A minibinder for a Phenylobacterium BON domain-containing protein

The binder covered one face of a helix in a BON domain-containing protein from Phenylobacterium, along with the loop and strand that follow it. This surface had a hydrophobic middle of alanine, valine and leucine, with charged residues at either end.

Target sequence: MPELAIYPISDLRIRVEVQDRLRHTPGLDASDIEVKVDHCEVRLGGVVWSDADALRAVAVAVAVDGVKRVKNTLLVQAKRGGMGTGFLAP

The starting design was an 87-residue minibinder that met this surface with its second and fourth helices.

Starting sequence: SPSSSSSSSFEEVLEEIEREIEEEELDEELRELFITAMRLMMSFMERRGKPPSALRVAFSSFIAALRASRRSSREAFAAFFLAILDN

A model of the two together, with the target as the first chain:
Amino acid sequence: MPELAIYPISDLRIRVEVQDRLRHTPGLDASDIEVKVDHCEVRLGGVVWSDADALRAVAVAVAVDGVKRVKNTLLVQAKRGGMGTGFLAP
Amino acid sequence: SPSSSSSSSFEEVLEEIEREIEEEELDEELRELFITAMRLMMSFMERRGKPPSALRVAFSSFIAALRASRRSSREAFAAFFLAILDN
Repeated sequence: MPELAIYPISDLRIRVEVQDRLRHTPGLDASDIEVKVDHCEVRLGGVVWSDADALRAVAVAVAVDGVKRVKNTLLVQAKRGGMGTGFLAP
Repeated sequence: SPSSSSSSSFEEVLEEIEREIEEEELDEELRELFITAMRLMMSFMERRGKPPSALRVAFSSFIAALRASRRSSREAFAAFFLAILDN
């Protein structure tokens, strides 16, 4: 019977902790963020609504013990109500 | 008067920050992680039209918080990141 490997348990713990911290980050809608962890590398995917939110997710992942790298593949989208198309953005 | 020696770019400020991170007593993995995260913060500030000095000030605040606090460097770094983004 194969023993539980420390590597898979570490990646699982990291993933669960990142997901939990994202859910508890004020002002961050984490419902469409996907978290994958492989060899202590956290890959953040899915959708956020601003580039600031993407960086909030990165900061959350950096805080988790054992994380060695964070890759940001989040898609930044305007919120669904963006009909008349915004105009002048800073 | 505008800062006449203001030829500093975001890249120059980041290089100074990378050297300062290398001087801190941190694990090699943490150094690389923090440098990578600072590059993302740089890109964010540049897109928002922030001056390079904003990145310098942000990093100086992080270092001050890190040295004043006995908590983990990861938590200090994340807290400073989140504080900047919430402004």

All structures and effects on binding here were computational predictions, and none was measured. Each variant was built on the current lead, initially the starting design, and compared with it.

With F44E+L85F, predicted affinity fell sharply. The binder's Phe44 had rested on target Asp51, Ala52 and Leu55, and its Leu85 on target Ala52, Leu55 and Arg56, but the variant could not be placed reliably. Glutamate may have repelled Asp51, or phenylalanine may have crowded the helix; the paired swaps left this unresolved.

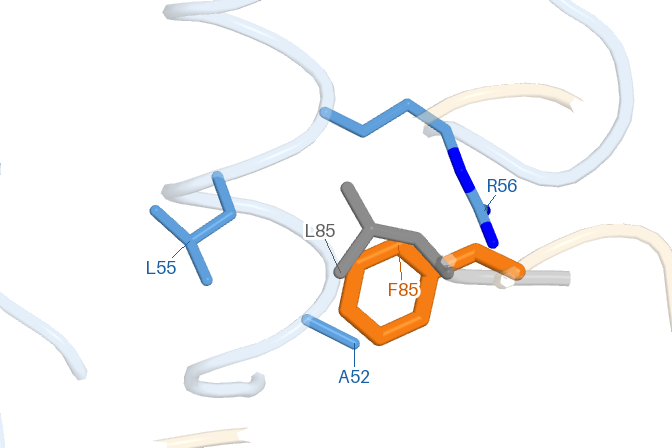
L85F beside target Ala52, Leu55 and Arg56, with the old side chain gray, the new one orange and target residues blue. Only one of the repeated predictions is pictured each time, with dashes for its possible hydrogen bonds; some don't hold up in repeat predictions, and the text doesn't count them.

L40I alone caused a large fall in predicted affinity. Binder Leu40 had lain against target Leu55 and Val58, and with isoleucine no dependable complex emerged. The two are similarly hydrophobic, so isoleucine's branch next to the backbone probably fitted this spot on the second helix poorly.

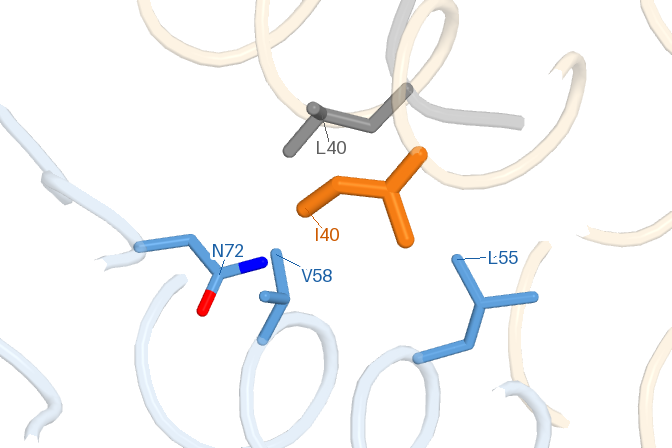
L40I with target Leu55, Val58 and Asn72.

For R74L+F77Q, predicted affinity fell steeply. Binder Arg74 had hydrogen-bonded to the backbone of target Val62, Val64 and Val67, touched Ala63 and formed a salt bridge with Asp65, while binder Phe77 had covered Val62. A leucine side chain cannot make those bonds, and glutamine is a more polar partner for valine. Either might explain why the binding mode became uncertain.

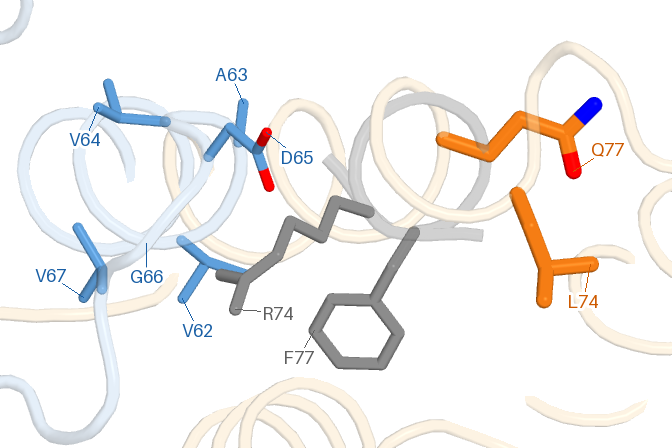
R74L+F77Q laid onto the earlier design's pose, beside target Val62 through Val67.

Predicted affinity rose with L40Q, which became the current lead. Binder Gln40 gave up leucine's contacts with target Leu55 and Val58 and hydrogen-bonded to Asn72 on the target strand. Binder Ala78 also gained contact with target Ala59. Glutamine, like leucine and unlike isoleucine, is unbranched next to the backbone, so it plausibly kept the local fit while its amide reached a polar partner.

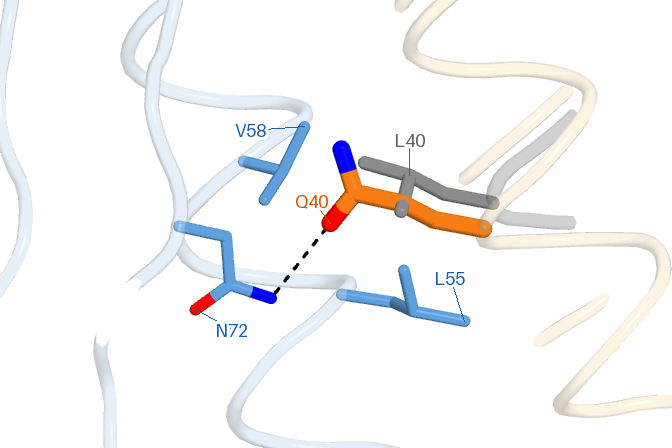
L40Q with target Leu55, Val58 and Asn72.

R47Q+L85F sent predicted affinity far below that of the new lead. Binder Arg47 had formed a salt bridge with target Asp51, which neutral glutamine cannot do, and binder Leu85 had sat against the target helix. The variant found no convincing position. L85F had now appeared in two large falls, suggesting that the ring was too bulky, but neither variant isolated it.

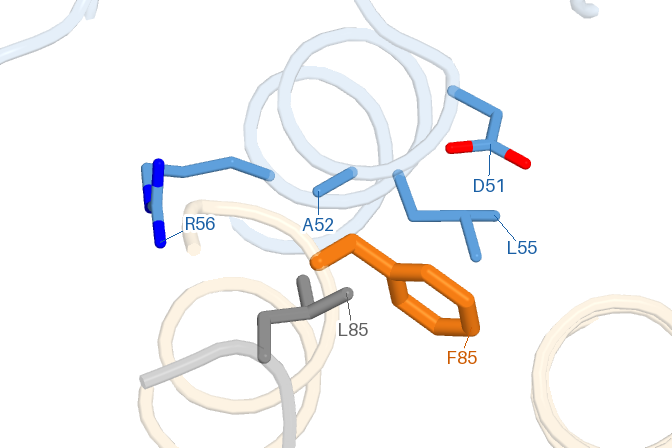
L85F laid onto the earlier design's pose, near target Asp51, Ala52, Leu55 and Arg56.

Under L33A+F44G+R48Q, predicted affinity fell heavily. In the lead, binder Leu33 touched target Val62, Arg69 and Val70, binder Phe44 covered the start of the target helix, and binder Arg48 paired with target Asp51. Removing two large hydrophobic side chains and a charge probably stripped away too much, and the modelled complex was unreliable.

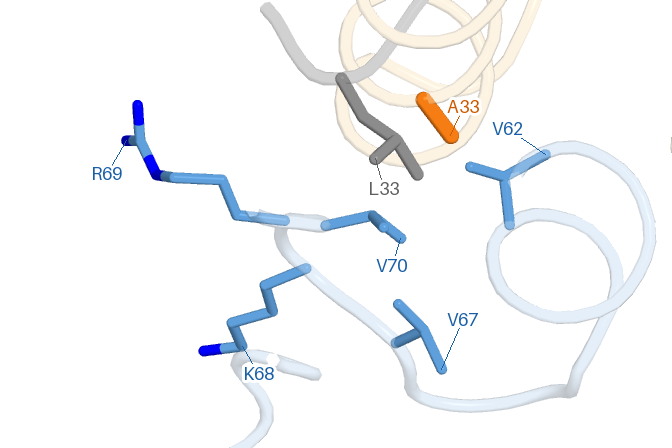
L33A with target Val62 and Val67 through Val70.

R74Y by itself brought a steep fall in predicted affinity. The lead's Arg74 had bonded to the target backbone where the helix turns into the loop, and the tyrosine variant had no trustworthy placement. Arginine can donate hydrogen bonds to several carbonyls at once, an arrangement that tyrosine's single hydroxyl presumably could not reproduce.

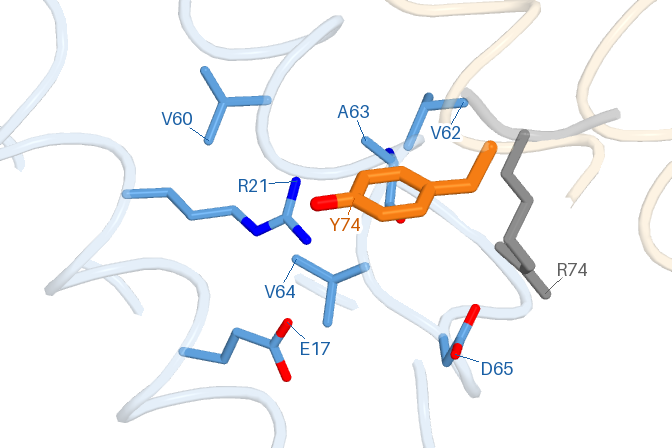
R74Y laid onto the earlier design's pose, with target residues including Glu17, Arg21, Val62 and Val64.

With F34L+F44S+E75Q, predicted affinity fell a long way. Binder Phe34 had touched target Val62, and binder Glu75 had formed a salt bridge with target Arg21; the variant's contacts could not be read with confidence. Every replacement of binder Phe44 so far had accompanied a large fall, hinting that its ring mattered, though other swaps always came with it.

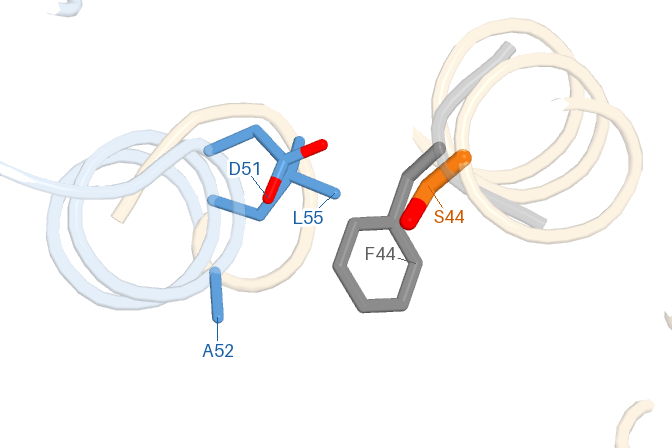
F44S laid onto the earlier design's pose, beside target Asp51, Ala52 and Leu55.

The single swap F34E lowered predicted affinity greatly. A charged carboxylate replaced the binder ring that had leaned on target Val62, and no clear binding mode remained. Burying a charge against valine is costly, which likely explained the fall.

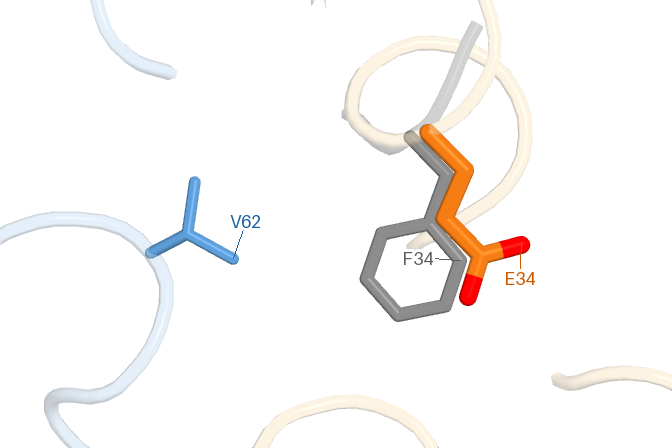
F34E beside target Val62.

With R47P, predicted affinity fell sharply. The salt bridge from binder Arg47 to target Asp51 disappeared, and proline made no lasting contact in its place. Proline also lacks the backbone hydrogen that a helix needs, so distortion of the second helix may have added to the loss of charge.

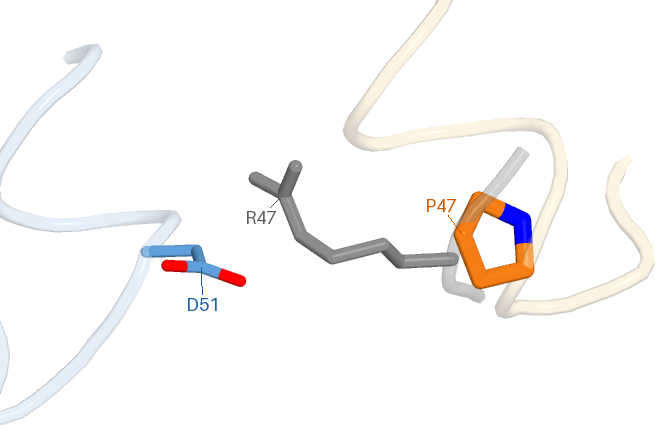
R47P beside target Asp51.

E29D+S69G raised predicted affinity, and both swaps joined L40Q in the current lead. Binder Asp29 kept glutamate's packing and salt bridge with target Lys68, while binder loop position 69 had no consistent target contact before or after. Binder Arg74 regained a contact with target Asp65 that the previous lead had lacked. A shorter acid or a more flexible loop might have eased the fit, but the contacts did not single out either.

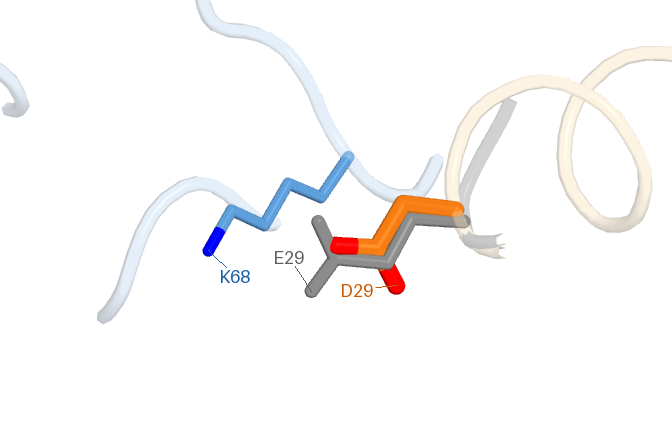
E29D beside target Lys68.

For R47Y+R74M+L85Y, the fall in predicted affinity was large. The swaps removed the binder's charge at 47 facing target Asp51, took away its donors at 74 to the target backbone, and put a bulky ring at 85. The complex became too uncertain to interpret, as it had with the other replacements of binder Arg74.

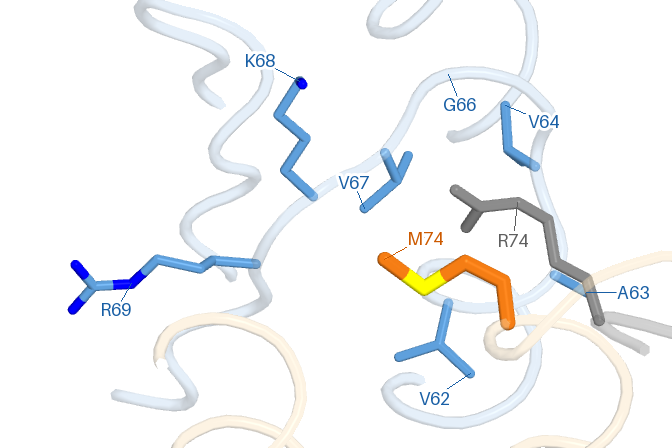
R74M with target residues including Val62, Ala63, Val64 and Val67.

F34W+F81M left predicted affinity about level and was not carried forward. Binder Trp34 lost phenylalanine's contact with target Val62. Binder Met81 kept target Ala59 but traded Leu55 for Val58, while binder Gln40 picked up Leu55. Both positions seemed to tolerate another hydrophobic residue, although a gain at one could have masked a loss at the other.

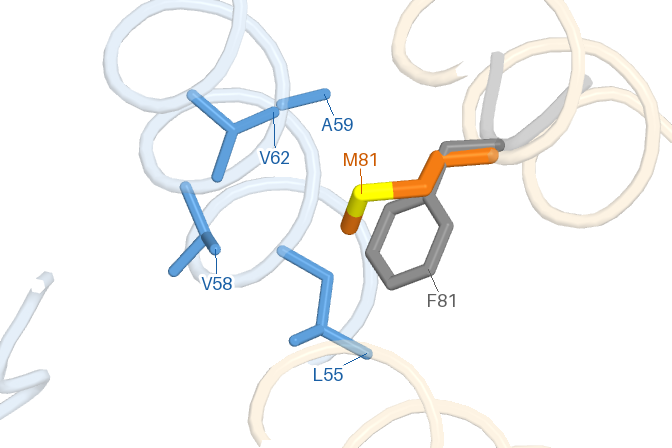
F81M with target Leu55, Val58, Ala59 and Val62.

With R48K+R74Y+F77Y, predicted affinity fell steeply, and the binder's placement became doubtful. Binder Lys48 retained a positive charge suited to target Asp51, and binder Tyr77 added a hydroxyl to the ring that had covered target Val62. R74Y had already caused a large fall alone, so it was probably enough to explain this one.

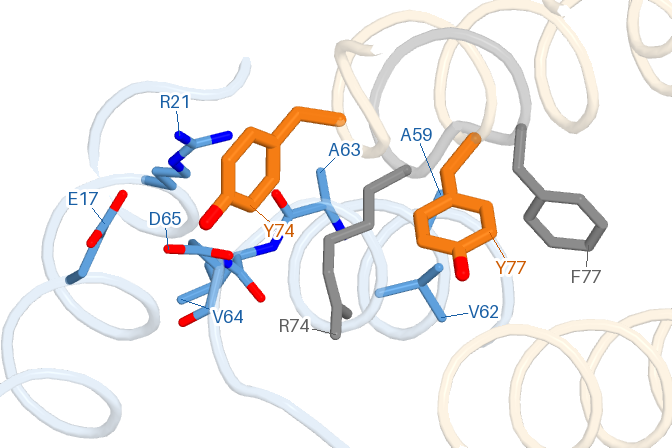
R74Y+F77Y laid onto the earlier design's pose, with target residues including Ala59 and Val62 through Asp65.

With M41T+F81I+L85I, predicted affinity rose, making this variant the current lead. Binder Thr41 still touched target Leu55, and binder Ile81 still touched Leu55 and Ala59. Binder Ile85 stayed on target Leu55 and Arg56 but lost the Ala52 contact and a backbone hydrogen bond to Arg56, and binder Phe77 came away from target Val62. These losses did not explain the rise. Compact side chains may have seated better on the alanine-rich target helix, but no one swap could be credited.

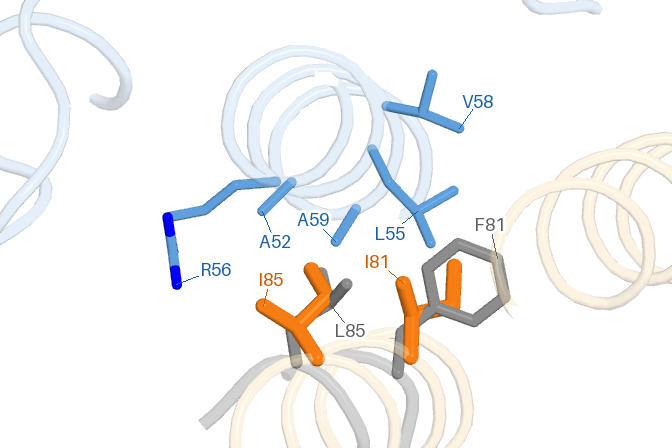
F81I+L85I with target Ala52, Leu55, Arg56, Val58 and Ala59.

E12A+A58E left predicted affinity essentially unchanged and was not kept. These positions, on the binder's first and third helices, had no persistent target contact before or after. Binder Glu32 gained a salt bridge with target Arg69, without evident benefit.

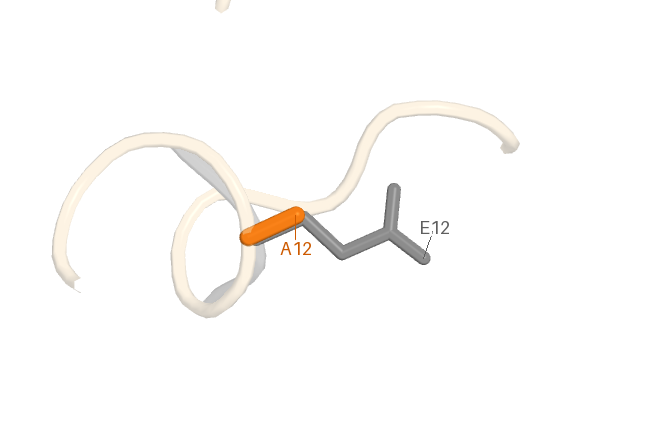
E12A, with no target residue near enough to be drawn.

The best design carried E29D+L40Q+M41T+S69G+F81I+L85I. Its predicted affinity was far above that of the start, and its interface was modelled with confidence.

Final sequence: SPSSSSSSSFEEVLEEIEREIEEEELDEDLRELFITAMRQTMSFMERRGKPPSALRVAFSSFIAALRAGRRSSREAFAAFILAIIDN

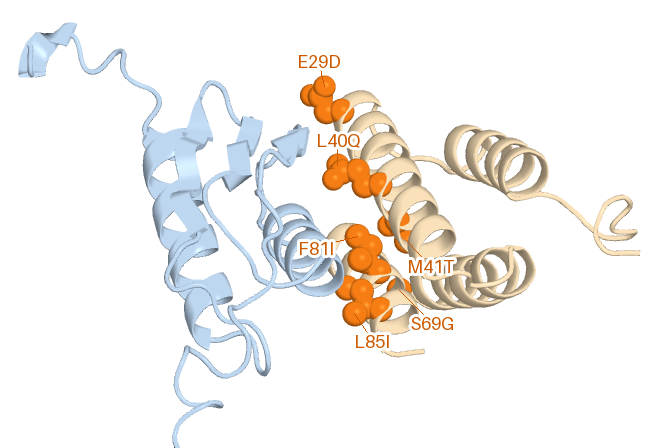
The whole final complex, with the target pale blue, the binder pale orange and the side chains that differ from the start as orange spheres.

Overall, the predictions favored hydrophobic cover for target Leu55, Ala59 and Val62, supplied by binder Leu33, Phe34, Phe44, Ala78, Ile81, Leu82 and Ile85. Around it they favored binder Arg74 bonding to the target backbone and binder Gln40 reaching target Asn72. Complementary charges completed the interface: binder Arg47 and Arg48 at target Asp51, binder Asp29 at target Lys68, and binder Asp86 at target Arg56. Single swaps in the binder argued against glutamate at 34, isoleucine at 40, proline at 47 and tyrosine at 74. Combined swaps suggested, less firmly, keeping the ring at 44 and avoiding one at 85.